# Reading a nanobody interface on a histidine kinase

The target is a histidine kinase from Spirochaetota, or possibly one domain of it.

Target sequence: MHICIDDYLLDIVQNSFEADSSYVELAVDQTESRFTCTVRDNGKGMDAEVQKRVLDPFYTDGKKHAKRKVGLGLPFLNQACEACGGTFALHSEVGVGTTVEFSFNLAHLDAPPLGDLCATFVILLAHPLAKDFVIKRTIHTAKGSTGYRLDKQELEEVLGPLTTSGTLNLLKEYVASQEDDVRKYYVNPDAHKNKAPLSKQQEM

The binder is a nanobody (VHH) of 116 residues, numbered sequentially along its chain.

Starting design: EVKLVESGGGLVQPGGSLRLSCAASGSLFALFPIGWYRQTPGKQRDLVADILGLILAFYGDSVKGRFTISRDNTKNTVYLQMNSLKPEDTAVYYCYGEDFGDKDYWGQGTQVTVSS

Predicted structure:
Amino acid sequence: MHICIDDYLLDIVQNSFEADSSYVELAVDQTESRFTCTVRDNGKGMDAEVQKRVLDPFYTDGKKHAKRKVGLGLPFLNQACEACGGTFALHSEVGVGTTVEFSFNLAHLDAPPLGDLCATFVILLAHPLAKDFVIKRTIHTAKGSTGYRLDKQELEEVLGPLTTSGTLNLLKEYVASQEDDVRKYYVNPDAHKNKAPLSKQQEM
Amino acid sequence: EVKLVESGGGLVQPGGSLRLSCAASGSLFALFPIGWYRQTPGKQRDLVADILGLILAFYGDSVKGRFTISRDNTKNTVYLQMNSLKPEDTAVYYCYGEDFGDKDYWGQGTQVTVSS
Repeated sequence: MHICIDDYLLDIVQNSFEADSSYVELAVDQTESRFTCTVRDNGKGMDAEVQKRVLDPFYTDGKKHAKRKVGLGLPFLNQACEACGGTFALHSEVGVGTTVEFSFNLAHLDAPPLGDLCATFVILLAHPLAKDFVIKRTIHTAKGSTGYRLDKQELEEVLGPLTTSGTLNLLKEYVASQEDDVRKYYVNPDAHKNKAPLSKQQEM
Repeated sequence: EVKLVESGGGLVQPGGSLRLSCAASGSLFALFPIGWYRQTPGKQRDLVADILGLILAFYGDSVKGRFTISRDNTKNTVYLQMNSLKPEDTAVYYCYGEDFGDKDYWGQGTQVTVSS
């Protein structure tokens, strides 16, 4: 079994939905050699003892780098990031929420493949526990950045509930179009020079 | 209500250094994206540096290697250390942050002028 980066995204974002969150945000940032994910939620949070327990690699079936998709924990993600020269960080506060930041060095031999980000985004947007959920996708180059934003509430206002095959097909086409634009920029960044995400520009 | 207050701007000679500070209100600072943008007249705001998650910093191409962003969660403050300043760095520098619910906050801006 081969575990992709998107398998980790599914697991981590699902934890946020299950944390009694009213708001979850997934940021997916890519530079030339680094793929960074940040998941923020306003759920229950974790105290220091719970944080120690969820980071304990001995909490699972030993120190195996198991390729199990269901029940991937933070220790497996941390190990996968470290194995490729990436990073892992966790901050959590009871009654406030949780942030998980993790990165993979894509140039490293041991980096997992990206997987199918578009399919993963659709699964997460259509997730039954998702409430206010936003995905921010950004690619950065030395010459600029580009990206897109997928807001579940806005998408449901335009498409209707994300529960029917017709609506999900429209969503799949929309997400694929957005990712295709980002992928073209990554391959030829000079074509999209100095483009910044609209949400970071202030009205003056 | 979240407020961002910048300080540390001013006039400096080329090759000089400045340290900008941005103080944020509230105890939620550690969980929020925060960073710096700058704007020259007639142009859109450009990313200078940010910390979108917890520890990883991102930099605009023109400032890599010269500027360093850091966050002190005990003081609810983000810093921008600007070294080897050039005339092209002359701009209004804005602190930027957001909270849960995707609400954006901007400071008032602080002028940095690099001139002999």

The site lies mostly on the target's strands. The binder's CDR1 sits by target Arg40, His91 and Val96, its CDR2 around Ala89 and Glu101, and its CDR3 by Tyr23, Lys136 and Arg149. The framework reaches a helix carrying target Lys200.

All structures and effects on binding here are computed, not measured. Each candidate is compared with the baseline, the best design so far.

## 1. L31G + F100Y

With L31G + F100Y, predicted affinity decreases. In the baseline, Leu31 of CDR1 lies against target His91 and Val96, and Phe100 of CDR3 against target Tyr23, Arg40, Asp41 and Asn42. Glycine removes a side chain, while tyrosine adds a hydroxyl that may need room and a partner. The candidate cannot be placed reliably, and neither substitution can be blamed alone.

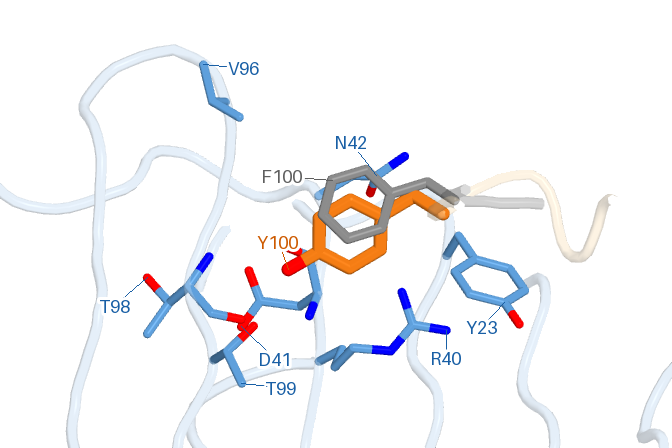
F100Y laid onto the baseline pose near target Tyr23, Arg40, Asp41 and Asn42, with the old side chain gray, the new one orange and target residues blue. The close-ups each come from a single predicted structure, whose polar contacts are dashed; the description keeps to bonds found in a majority of the models.

## 2. D99Y

D99Y is expected to be a weaker binder. Asp99 of CDR3 only grazes target Arg40, and with tyrosine the binding pose becomes uncertain. So faint a contact explains little, though a bulky ring in place of a small acid may disturb the loop.

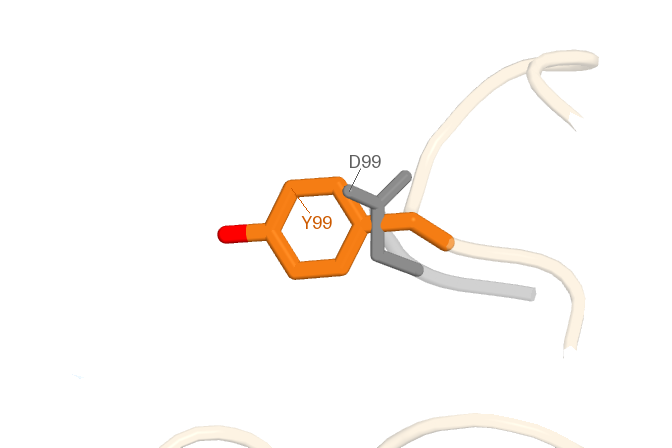
D99Y, with no target residue close enough to be drawn.

## 3. D104H

Predicted affinity increases with D104H. Asp104 of CDR3 has no consistent partner, whereas histidine brushes Ser199 and Glu203 on the target's helix. The gain may come from removing a negative charge near that glutamate. His104 joins the baseline.

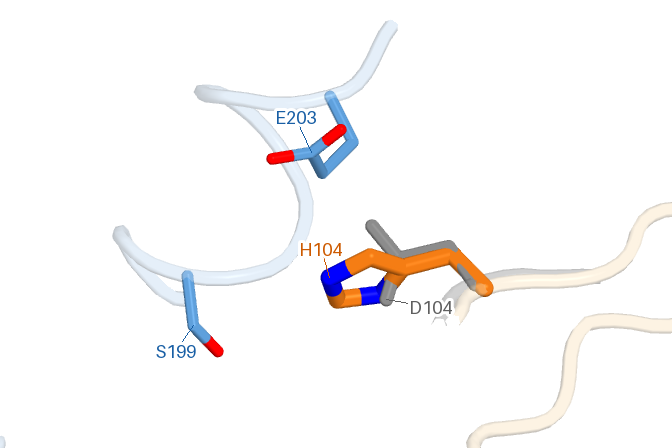
D104H beside target Ser199 and Glu203.

## 4. L52D + L56S

L52D + L56S is expected to be a much weaker binder. In CDR2, Leu52 lightly meets target Asp29, Thr38 and Lys200, while Leu56 rests against target Thr36 and Glu101 and hydrogen-bonds to the latter through the backbone. No dependable pose remains. Both substitutions remove hydrophobic surface, and the new aspartate might also repel target Asp29.

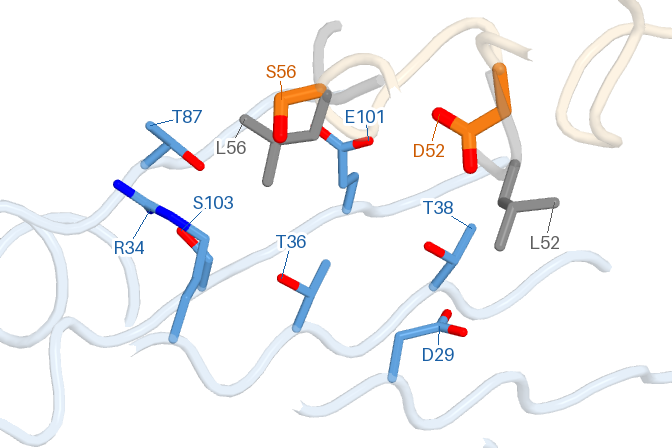
L52D + L56S laid onto the baseline pose near target Asp29, Thr36, Thr38 and Glu101.

## 5. L52V + D99L

For L52V + D99L, predicted affinity decreases sharply. The binder's Leu52 has only light contacts and its Asp99 now has no stable one, yet the candidate has no trustworthy placement. Contacts do not explain this. Either residue may help shape its loop, but the pairing hides which matters.

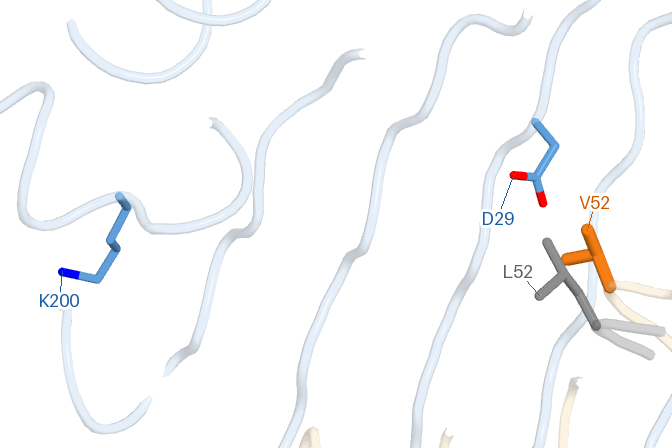
L52V near target Asp29 and Lys200.

## 6. F58I

F58I is expected to be a stronger binder. Both side chains at this CDR2 position lean on target His140, so the contact differences lie elsewhere: binder Leu52 settles against target Asp29 and Thr36, and binder Gly53 gains a backbone hydrogen bond to target Glu101. The smaller side chain may let the loop seat more closely. Ile58 is carried forward.

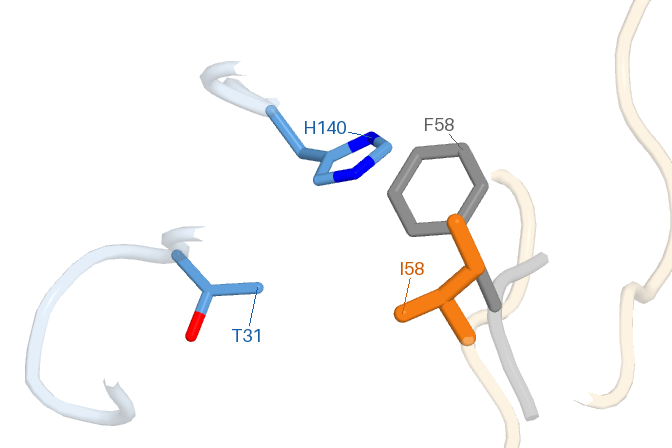
F58I beside target Thr31 and His140.

## 7. I55V

I55V leaves predicted affinity essentially unchanged. Shorter by one carbon, valine loses this CDR2 residue's contact with target Ala89 but keeps the backbone hydrogen bond to target Glu101. That suggests the backbone matters more here than the side chain's tip. The baseline keeps Ile55.

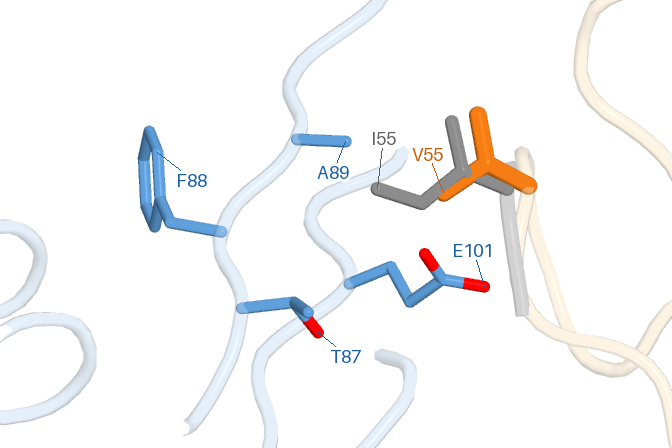
I55V near target Thr87, Ala89 and Glu101.

## 8. P33I + D50E

Predicted affinity decreases greatly with P33I + D50E. In the baseline, Pro33 of CDR1 sits against target Arg40, and Asp50 of CDR2 forms a salt bridge with target Lys200. The candidate's position is unresolved. Isoleucine gives up proline's backbone constraint, and glutamate keeps the charge but extends it farther; either could spoil the fit.

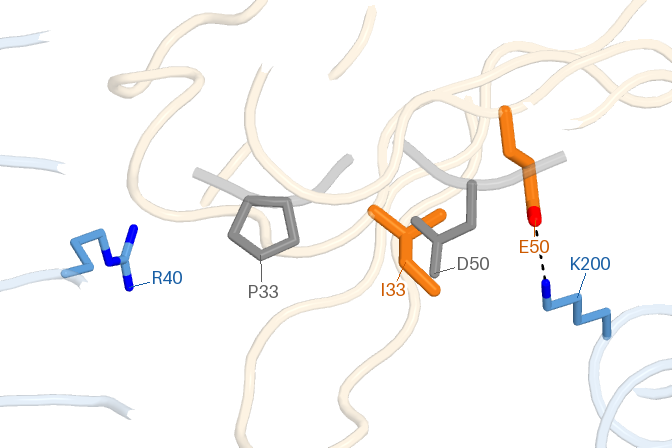
P33I + D50E with target Arg40 and Lys200.

## 9. G101V

G101V is expected to bind about as well as the baseline. Like glycine, valine at this CDR3 position only skims target Tyr23. The pose shifts, bringing binder Phe29 against target Gly97, Thr98 and Thr99. Meanwhile binder Leu31, Pro33 and Leu52 lose contact with target His91, Arg40 and Asp29, respectively. Gains and losses appear to cancel, and valine is not adopted.

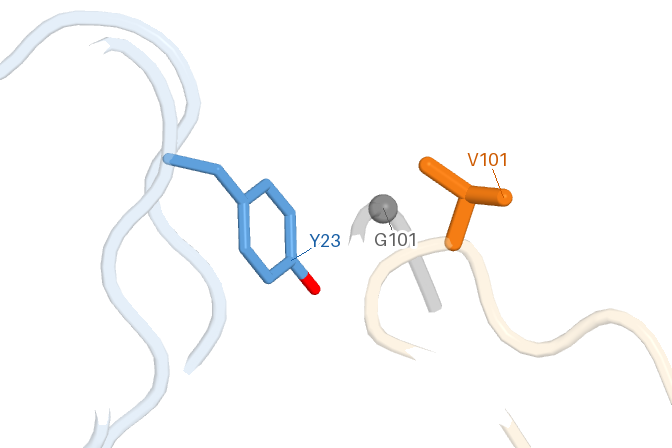
G101V beside target Tyr23.

## 10. G101R

With G101R, predicted affinity increases. Where glycine offered almost nothing, arginine lies along target Tyr23, hydrogen-bonds to Ser22 and forms a salt bridge with Asp132. CDR2 trades some contacts, losing those gained with F58I while binder Ile55 meets target Glu101 and Leu56 meets target Asp29. Since valine made little difference, reach and positive charge probably explain the gain. Arg101 enters the baseline.

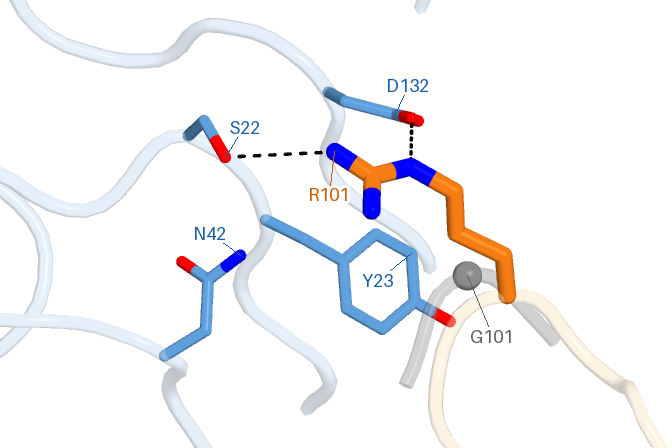
G101R with target Ser22, Tyr23 and Asp132.

## 11. F100T

F100T is expected to be a far weaker binder. The binder's Phe100 spans target Tyr23, Asp41 and Asn42, whereas threonine reaches only Tyr23. New backbone hydrogen bonding to that tyrosine and a salt bridge from binder Glu98 to target Lys136 do not compensate. Hydrogen bonds from binder Leu31 to target Thr99 and binder Arg101 to target Ser22 also disappear. The broad ring probably both covers this patch and steadies its neighbors.

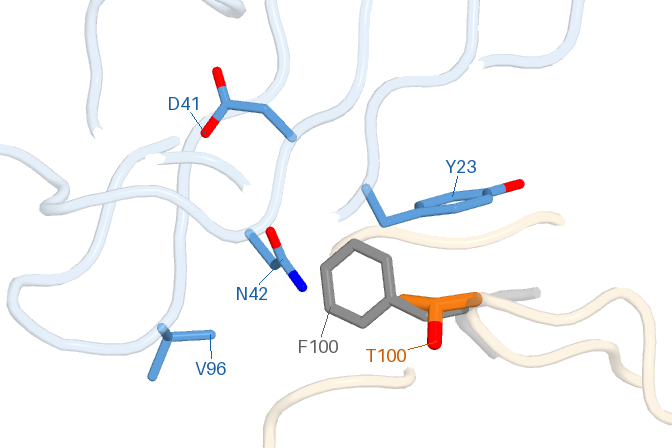
F100T near target Tyr23, Asp41 and Asn42.

## 12. L54Y

Predicted affinity decreases steeply for L54Y. Leu54 of CDR2 nestles among target Ala89, Leu90, His91, Thr99 and Glu101, with a backbone hydrogen bond to Glu101. With tyrosine, no convincing pose emerges. This spot seems to suit a compact hydrophobic side chain better than a long ring with a polar tip.

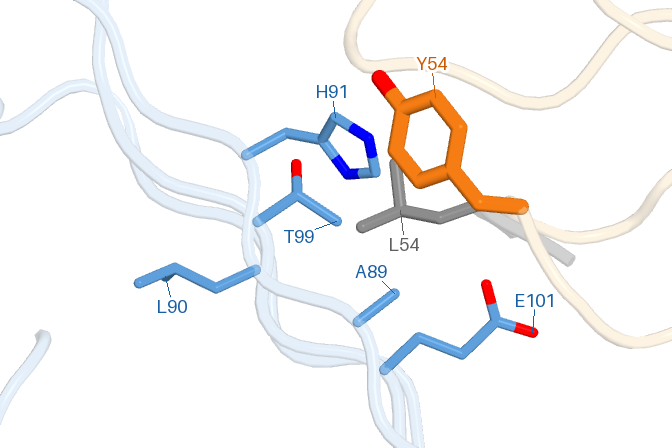
L54Y among target Ala89, Leu90, His91, Thr99 and Glu101.

## 13. P33W

P33W is expected to be a much weaker binder. The binder's Pro33 rests against target Arg40, and tryptophan leaves the complex without a reliable arrangement. Proline's small size or its restraint on CDR1 may be needed, which would also fit candidate 8.

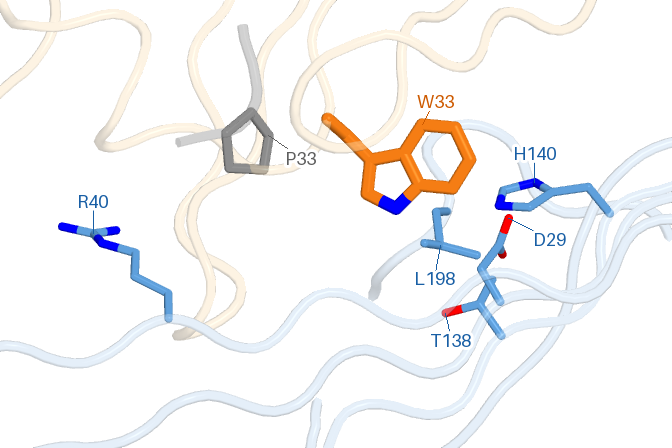
P33W near target Asp29, Arg40 and His140.

## 14. D102N

Under D102N, predicted affinity decreases. Asp102 of CDR3 forms salt bridges with target Lys136 and Arg149, despite lying near the like charge of Glu25. Neutral asparagine keeps only a hydrogen bond to Lys136.

Binder Glu98 now pairs with that lysine, and binder Arg101 pairs with target Asp151 but approaches positive Arg149. Binder Leu28 and Leu31 also lose some contacts. The aspartate's attractions appear to outweigh its repulsion.

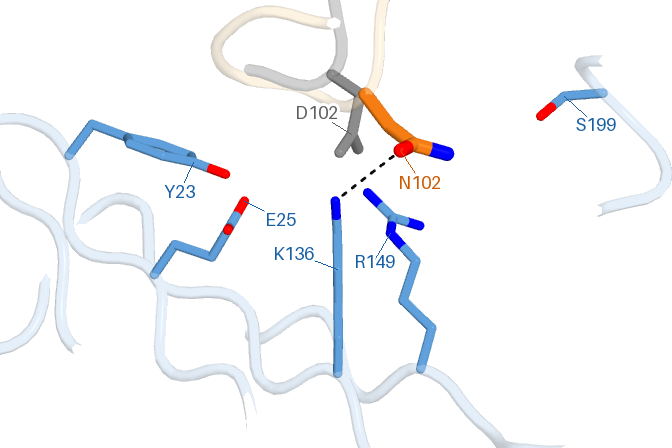
D102N near target Glu25, Lys136 and Arg149.

## 15. A30H + L31G

A30H + L31G is expected to be a stronger binder. In CDR1, His30 touches target His91 as alanine did. Gly31 keeps a backbone hydrogen bond to target Arg40 but gives up leucine's bond to Thr99 and its contacts with His91, Gly97, Thr98 and Thr99. Binder Leu28 also leaves target Val96.

These losses do not explain the gain, though glycine may let the loop relax. L31G also appeared in candidate 1, with a different partner and baseline, so its own effect is unknown. Both substitutions are kept.

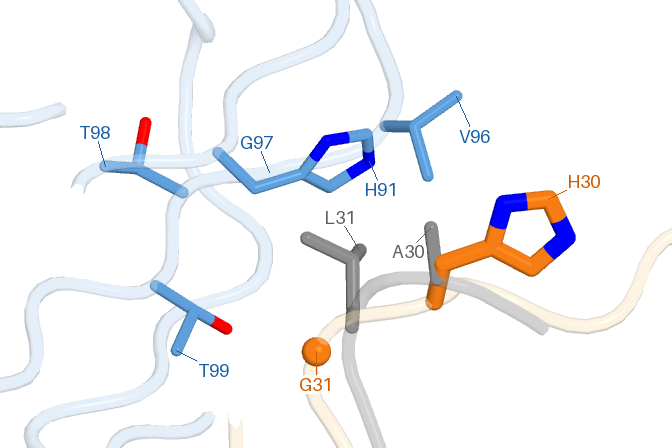
A30H + L31G near target His91, Val96, Gly97, Thr98 and Thr99.

## 16. L54K

With L54K, predicted affinity decreases greatly. Leucine's close fit between target Ala89, His91 and their neighbors gives way to an undetermined pose. Although target Glu101 is nearby, lysine would probably have to bury its charge. As with tyrosine, a longer, more polar side chain seems a poor match.

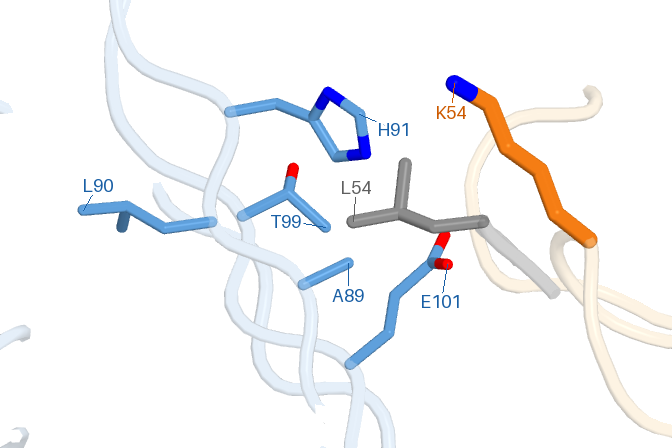
L54K among target Ala89, Leu90, His91, Thr99 and Glu101.

## What the predictions favor

The best design is candidate 15, carrying A30H + L31G + F58I + G101R + D104H. It has a confidently modelled interface and is expected to be a far stronger binder than the start.

Final design: EVKLVESGGGLVQPGGSLRLSCAASGSLFHGFPIGWYRQTPGKQRDLVADILGLILAIYGDSVKGRFTISRDNTKNTVYLQMNSLKPEDTAVYYCYGEDFRDKHYWGQGTQVTVSS

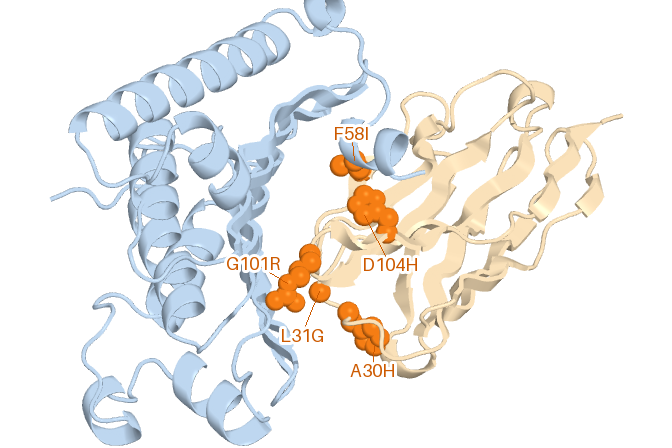
The final complex, with the target pale blue, the binder pale orange and side chains that differ from the start as orange spheres.

In CDR2, the predictions favor leucine at 54, with backbone hydrogen bonds from positions 54 to 56 to target Glu101. Position 55 accepts isoleucine or valine, and 58 prefers isoleucine to phenylalanine.

In CDR3, they favor phenylalanine at 100 and a long, positive arginine at 101 to reach target Asp132. They also favor an acid at 102 for target Lys136 and Arg149, and histidine over aspartate at 104.

In CDR1, they favor Pro33 against target Arg40, and His30 with Gly31 as a pair. Binder Phe29 covers the surface around target Val96, while Tyr37, Asp50 and Tyr96 meet target Lys200, though none of these is tested alone.

The predictions argue against long polar side chains at binder position 54, tryptophan at 33, tyrosine at 99, threonine at 100 and neutralizing 102. Changes at 50, 52 and 56 call for caution, since they fare poorly but are tried only in pairs.